# Shaping a minibinder against thioredoxin

The starting design is a helical minibinder of 70 residues, and the model cannot place it on its target with any confidence. That target is thioredoxin from Candidatus Schneideria nysicola. Every structure and binding effect described here is computed, not measured.

Target sequence: MNNVDNKIIYLNDKNFDKVVLQSDTACLVDFWADWCAPCKQISAILDEICKDFDKNLIIAKLNVSEYTSIANKYNIRSIPTLLLFRNGEVIANKTGSCSKEQLMTFLRTSI

Starting design: PKSFKEYLLEIIDILKKNKDRKEAARIGHKIARRAVYREYRNKLSEKELEELTDELLSRIFFIVVMGVNQ

Computed backbone of the complex, before any changes:
């Protein structure tokens, strides 16, 4: 009935706090931009795995070109960058492109 | 002939002037690609040239648009 965990959430300045900071569920935030070719690889992997992490992980994306203030707040210095949030805090990060296996390993060791 | 530095200054100028960030990034990428290929085509593979192009544009974006000093 409440099956909302199977989709990727696109963040903006109005929903960032509620989705990422105030949730009891861990949240993986993908920082990306349209001009970032390796970001497309990460996006495809996230689309592939999001249905596997339904209730245990929120997967969200933030466009750094559109929401520069949020990206600056979290000291994003390159993209793609993945930040893992839990209970309002960043608990892990991963920069650069990666394989699906590397991403799954990152998530398993960090959650 | 235009130096690598002159290409970098053009990318910086485009990113500063153009309010349409998607268009600025497209133009900046074209300039970055030209600069990288001219400097490195005989030294790097096609894949490496494309990766360096993306990295160059990304680095300038973070310095110019995001204000990152490193």
């Amino acid at each position: 009935m409440n099956n909302v965990d199977n989709k990727i959430i696109y963040l903006n300045d109005k929903n960032f706090d509620k989705v990422v900071l105030q949730s009891d569920t861990a949240c993986l935030v993908d920082f990306w931009a349209d001009w970032c070719a390796p970001c497309k690889q990460i996006s495809a992997i996230l689309d592939e795995i999001c249905k596997d992490f339904d209730k245990n992980l929120i997967i969200a994306k933030l466009n750094v070109s559109e929401y520069t203030s949020i990206a600056n707040k979290y000291n994003i210095r390159s993209i793609p960058t993945l930040l893992l949030f839990r209970n309002g805090e960043v608990i892990a990060n991963k920069t650069g492109s990666c394989s699906k296996e590397q991403l799954m390993t990152f998530l398993r060791t960090s959650i | 002939p235009k130096s690598f530095k002159e290409y970098l200054l053009e990318i910086i100028d485009i990113l500063k002037k153009n309010k349409d960030r998607k268009e600025a990034a497209r133009i900046g990428h074209k300039i970055a690609r030209r600069a990288v290929y001219r400097e490195y085509r005989n030294k790097l593979s096609e894949k490496e040239l494309e990766e360096l192009t993306d990295e160059l544009l990304s680095r300038i974006f973070f310095i110019v648009v995001m204000g990152v000093n490193q």

Each variant is built on and compared with the parent, the best design so far. Residues belong to the binder unless identified as the target's.

## The second and third helices

Problem: Phe62, in helix 3, has no reliable contacts to go by. What does adding a hydroxyl with Phe62Tyr do?

Solution: It is predicted to destabilize the complex. The placement stays uncertain, so contacts cannot explain why.

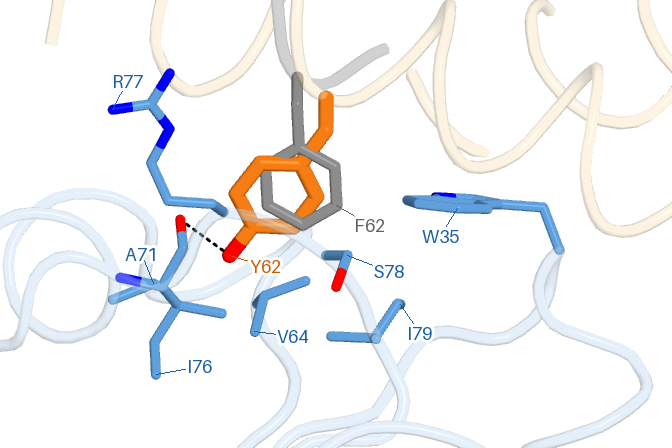
Phe62Tyr near target Trp35 and Ile76 to Ile79, with the old side chain gray, the new one orange and target residues blue. In every panel, a dashed line is a polar contact in that particular model; the description keeps to bonds found in a majority of the models.

Problem: Lys22 in helix 2 and Phe61 in helix 3 also lack known partners. How does Lys22His + Phe61Leu fare?

Solution: The pair is predicted to destabilize the complex. No dependable pose emerges, and neither mutation can be singled out.

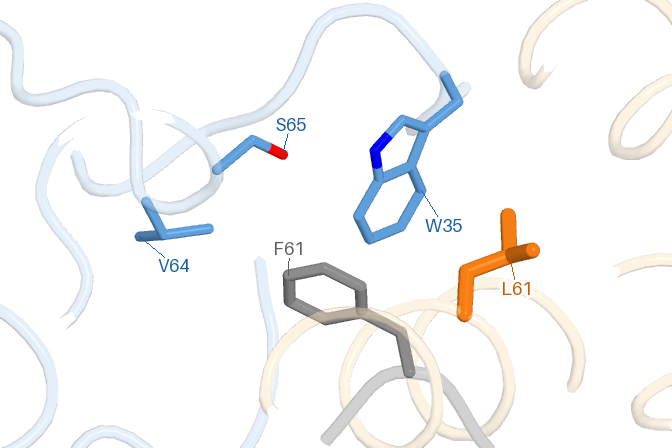
Phe61Leu with target Trp35, Val64 and Ser65.

Problem: Arg26Lys keeps a positive charge in helix 2, at a position with no established contacts. Does the choice of side chain matter?

Solution: Predicted stability is about the same, and the binder's position remains unresolved. The parent stays.

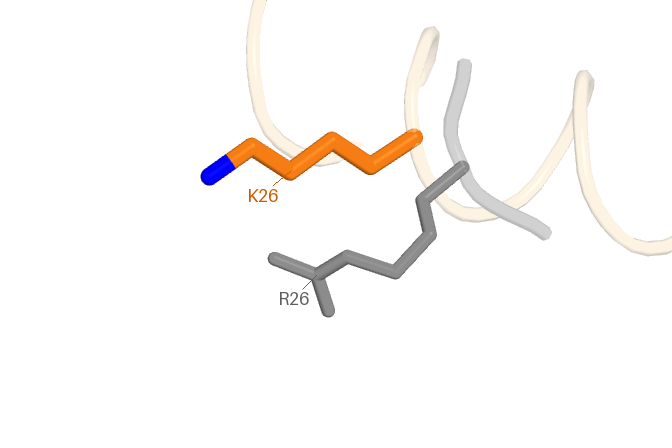
Arg26Lys, with no target residue near enough to draw.

Problem: Phe61Thr + Phe62Glu trades two rings, neither reliably placed, for polar side chains. What follows?

Solution: Together they are predicted to destabilize the complex. Losing nonpolar surface could be the cause, but there is no trustworthy pose to check.

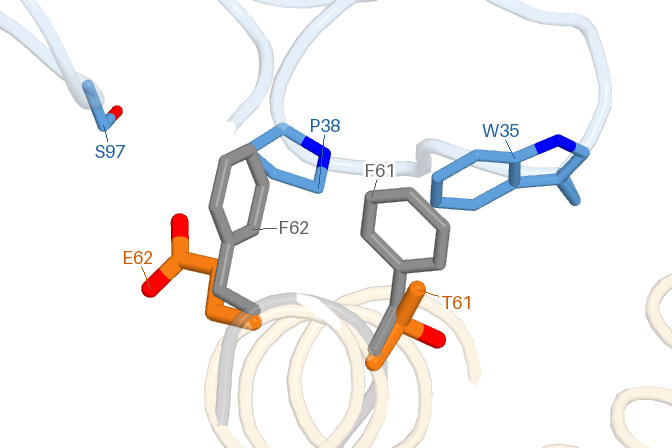
Phe61Thr + Phe62Glu near target Trp35, Pro38 and Ser97, with the old binder laid onto the new pose.

Problem: Met66, late in helix 3, has no defined partner either. What about the shorter, branched side chain of Met66Thr?

Solution: The model predicts a less stable complex, again without settling on a pose that might explain it.

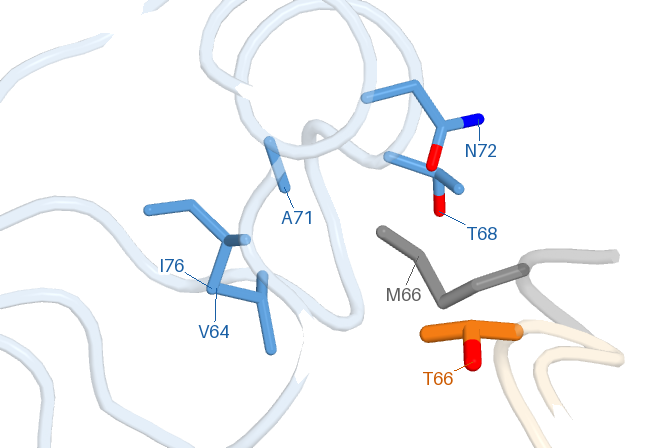
Met66Thr with target Thr68, Ala71 and Asn72 among its neighbors.

Problem: Asp54Phe replaces an acid of unknown contacts with an aromatic ring in helix 3. What do you expect?

Solution: It is predicted to stabilize the complex greatly, and this variant becomes the parent. The binder now docks confidently, with Phe54 against target Trp35, Cys36, Pro38 and Ile79. This nonpolar patch around the active site probably welcomes a ring, whereas burying a carboxylate would mean stripping away its water.

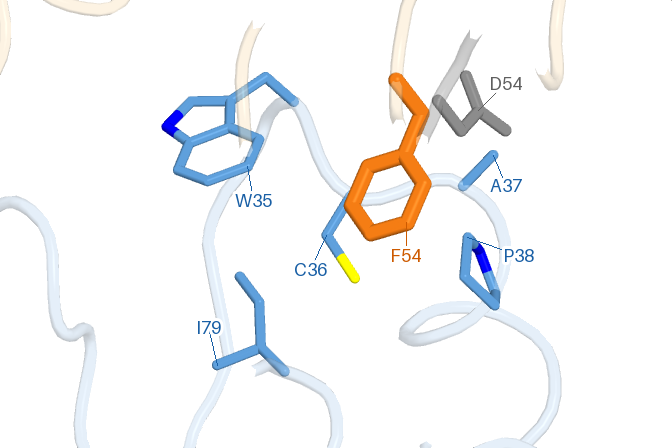
Asp54Phe beside target Trp35, Cys36, Ala37, Pro38 and Ile79.

## Along the face of helix 3

Problem: In this parent, Met66 lies against target Thr68, Ala71 and Asn72. Does the amide of Met66Asn suit those partly polar neighbors?

Solution: A large destabilization is predicted, and the pose becomes uncertain again. Asparagine, like threonine earlier, is shorter and more polar than methionine, suggesting that this site needs nonpolar reach.

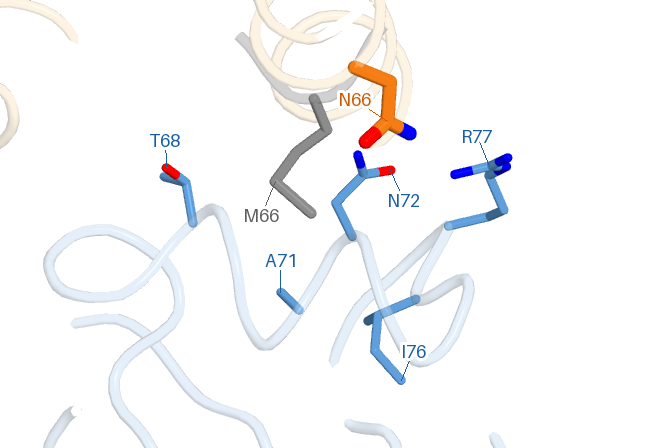
Met66Asn near target Thr68, Ala71, Asn72, Ile76 and Arg77.

Problem: Phe54 touches target Trp35, Cys36, Pro38 and Ile79. How much difference does the single hydroxyl of Phe54Tyr make?

Solution: It is predicted to destabilize the complex severely, leaving no reliable placement. The patch may have neither room nor a hydrogen-bond partner for the hydroxyl.

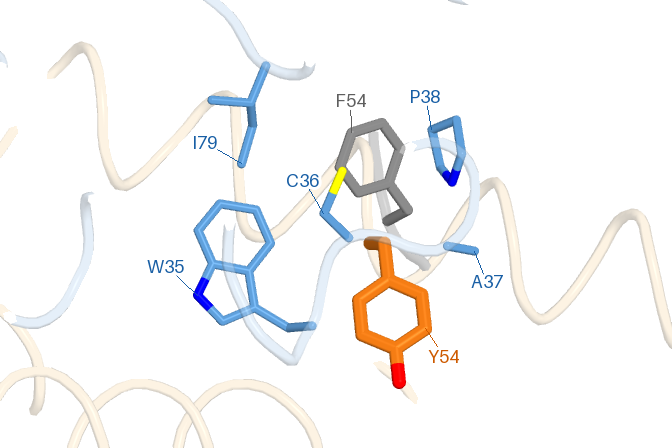
Phe54Tyr near target Trp35, Cys36, Pro38 and Ile79, with the variant laid onto the earlier design's pose.

Problem: Leu57 and Ser58 both rest on target Trp35. What happens when Leu57Met + Ser58Gln lengthens them?

Solution: The pair is predicted to stabilize the complex strongly and is carried forward. Both keep touching the tryptophan, while Gln58 also reaches target Ser78 and hydrogen-bonds to the backbone of target Ile79. That bond plausibly helps fix the helix in place, though the two mutations' contributions cannot be separated.

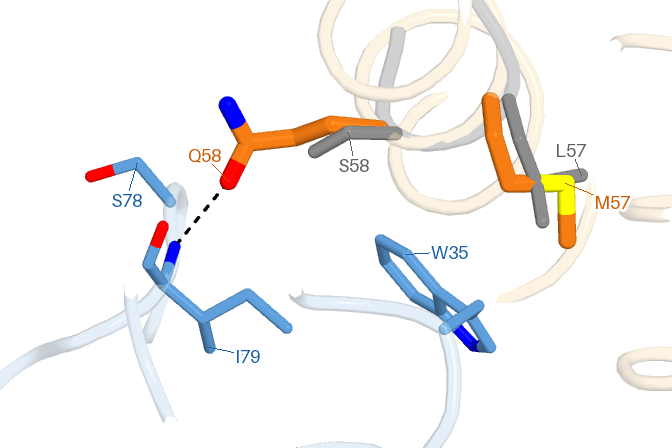
Leu57Met + Ser58Gln with target Trp35, Ser78 and Ile79.

Problem: Phe62 covers the target loop of Ile76, Arg77, Ser78 and Ile79, while Val65 grazes target Thr68. How does Phe62His + Val65Ser compare?

Solution: The predicted complex is far less stable, and the binder sits differently. His62 hydrogen-bonds to target Thr68, and Ser65 makes no lasting contact. One polar bond apparently cannot replace the packing this pair gives up.

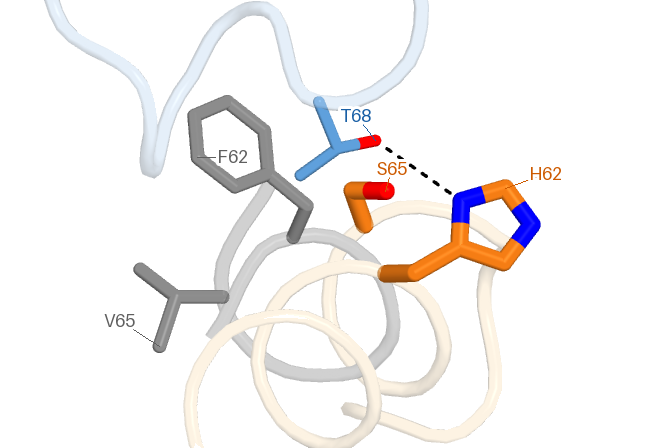
Phe62His + Val65Ser near target Thr68, with the old binder laid onto the new pose.

Problem: Phe62Leu keeps the position nonpolar. Can leucine stand in for the ring on target residues 76 to 79?

Solution: This mutation is predicted to destabilize the complex. Leu62 retains only target Arg77, so the ring's breadth seems to matter.

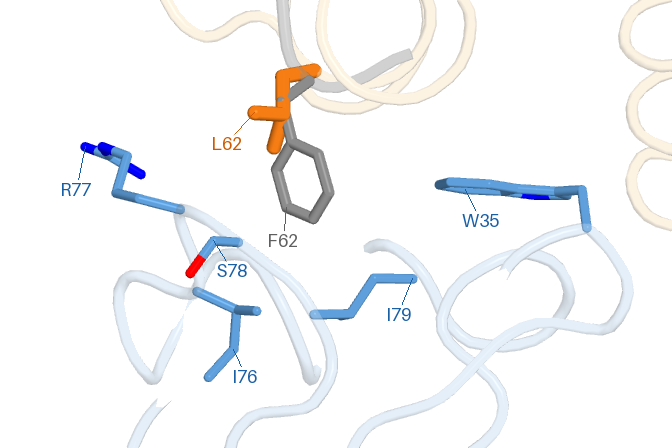
Phe62Leu with target Trp35 and Ile76 to Ile79.

## Helix 2 and the tail

Problem: Arg21, in helix 2, leans on target Thr68. What comes of shortening it with Arg21Val?

Solution: It is predicted to stabilize the complex, giving a new parent. Val21 meets target Ser65, and neighboring Lys22 now both packs against that serine and forms a backbone-to-backbone hydrogen bond with it. Removing the long, charged side chain may let helix 2 settle closer.

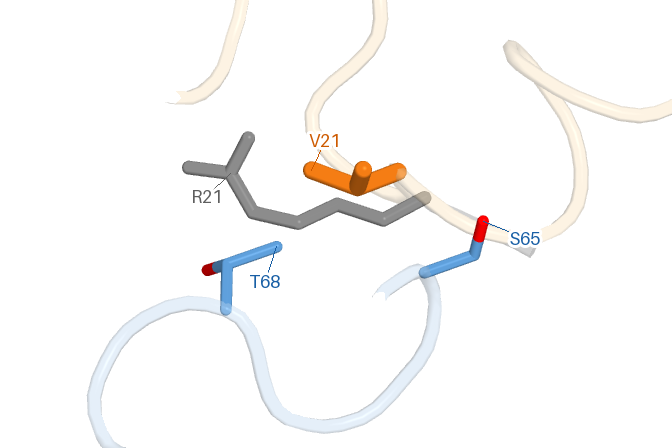
Arg21Val with target Ser65 and Thr68.

Problem: Asn69, in the tail, makes no persistent contact with the target. Does adding a charge through Asn69Asp register?

Solution: Predicted stability hardly moves, and the parent stays. Asp69 finds no steady partner either, which probably explains the indifference.

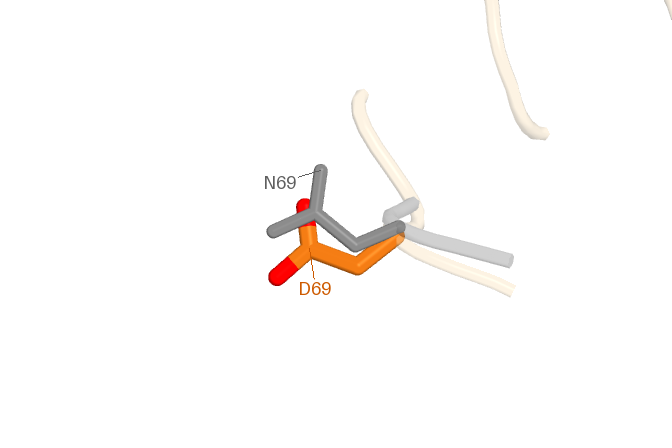
Asn69Asp, with no target residue close enough to show.

## Around target Trp35 and its neighboring loops

Problem: Phe54 spans target Trp35, Cys36, Pro38 and Ile79, and Met57 touches the same tryptophan. What does the nonpolar combination Phe54Met + Met57Ile do?

Solution: It is predicted to destabilize the complex sharply, despite a new salt bridge between Lys22 and target Asp34. Ile57 still touches the tryptophan, but Met54 misses target Ile79. Poorer filling of that patch is a likely cause, although either mutation could contribute.

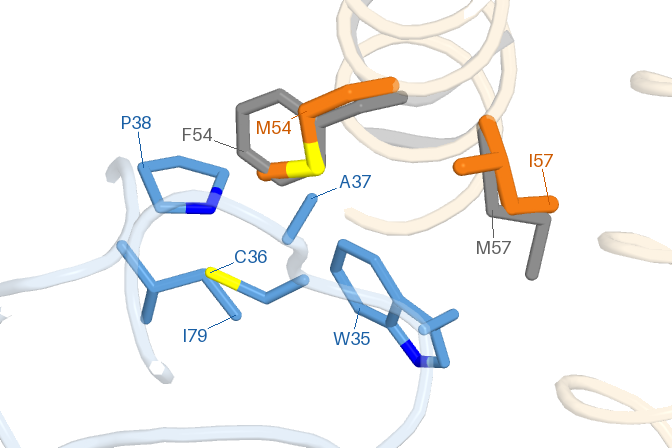
Phe54Met + Met57Ile near target Trp35, Cys36, Pro38 and Ile79.

Problem: Phe62 lies along target residues 76 to 79. Does Phe62Ile, branching nearer the backbone, behave differently from leucine?

Solution: It too is predicted to destabilize the complex. Ile62 holds only target Arg77, and target Thr68 loses Met66 while gaining Val65. Both aliphatic replacements appear too small to cover the loop.

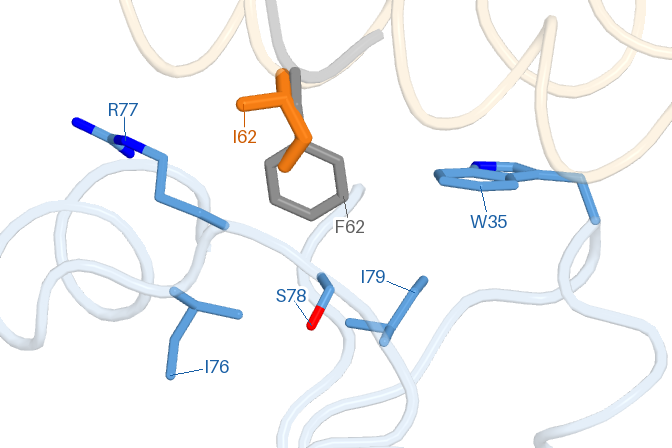
Phe62Ile with target Trp35 and Ile76 to Ile79.

Problem: Phe61 sits against target Trp35, Val64 and Ser65. Is there a use for the hydroxyl of Phe61Tyr?

Solution: The complex is predicted to lose stability. Tyr61 keeps the tryptophan and hydrogen-bonds to the backbone of target Val64, but its other packing disappears. Lys22 gains a salt bridge to target Asp34 and loses its backbone bond to target Ser65. The hydroxyl seems to disturb a better arrangement.

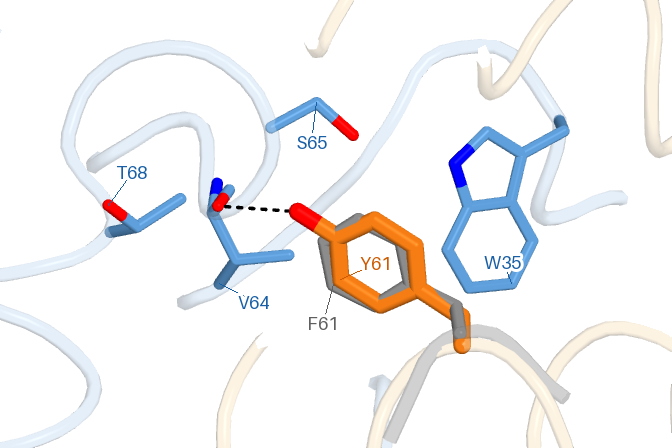
Phe61Tyr with target Trp35, Val64, Ser65 and Thr68.

Problem: What if Phe61Ile removes the ring from target Trp35, Val64 and Ser65 altogether?

Solution: Heavy destabilization is predicted. Ile61 touches only the tryptophan, which also picks up Ala25 and Phe62. Lys22 shifts to target Asp34, giving up its backbone bond and its packing on target Ser65 and Glu66. The ring at position 61 probably helps keep helix 2 aligned.

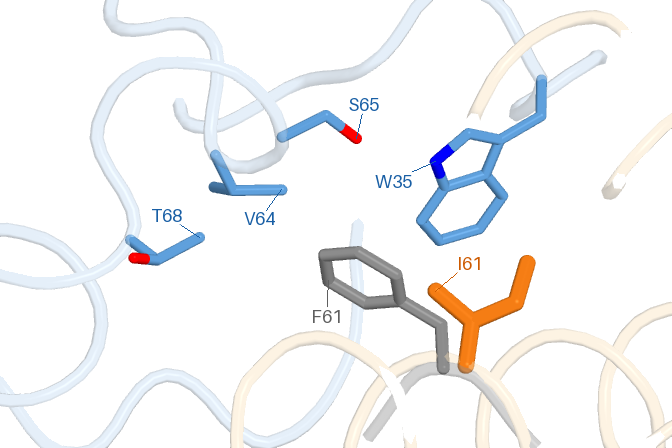
Phe61Ile with target Trp35, Val64, Ser65 and Thr68.

Problem: Val21 contacts target Ser65. What does one more carbon, from Val21Ile, change?

Solution: Predicted stability is essentially unchanged, so valine is kept. Ile21 touches target Thr68 instead, suggesting that either compact, branched side chain can fit here.

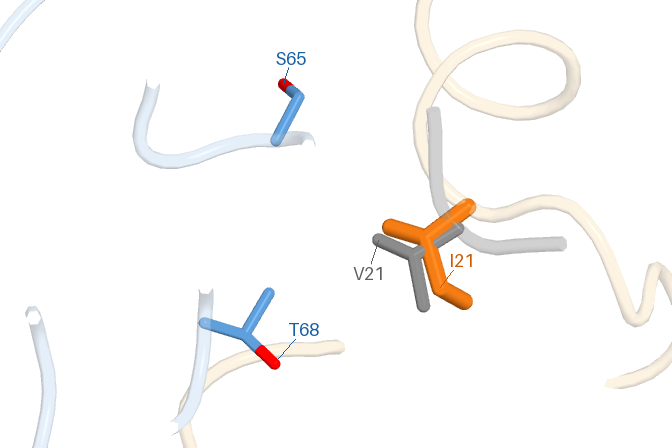
Val21Ile with target Ser65 and Thr68.

## What this surface asks of a binder

The best design carries Arg21Val + Asp54Phe + Leu57Met + Ser58Gln. It has a confidently modelled interface and is predicted to form a far more stable complex than the starting design.

Final design: PKSFKEYLLEIIDILKKNKDVKEAARIGHKIARRAVYREYRNKLSEKELEELTFELMQRIFFIVVMGVNQ

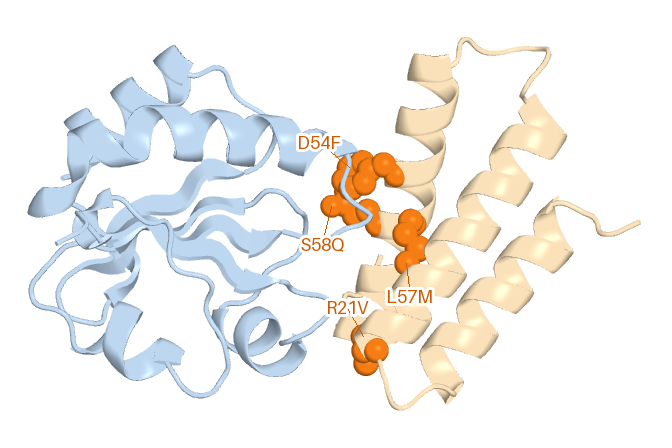
The whole final complex, with the target pale blue, the binder pale orange and side chains that differ from the start as orange spheres.

The predictions favor a largely nonpolar helix face built around target Trp35, which touches His29, Phe54, Met57, Gln58 and Phe61. They favor phenylalanine at three positions: 54 for the patch by target Pro38 and Ile79, 61 for target Val64 and Ser65, and 62 for the target loop from Ile76 to Ile79. Position 66 does best with methionine's nonpolar reach toward target Thr68, Ala71 and Asn72.

The favored polar contacts accompany this packing. Gln58, adopted together with Met57, bonds to the backbone of target Ile79. With a compact valine at position 21, where isoleucine does about as well, Lys22 bonds backbone to backbone with target Ser65. It also forms a salt bridge with target Glu66.

The predictions argue against tyrosine or smaller side chains in place of the three phenylalanines, and against short polar residues at position 66. In these models, a new hydrogen bond or salt bridge does not make up for lost packing.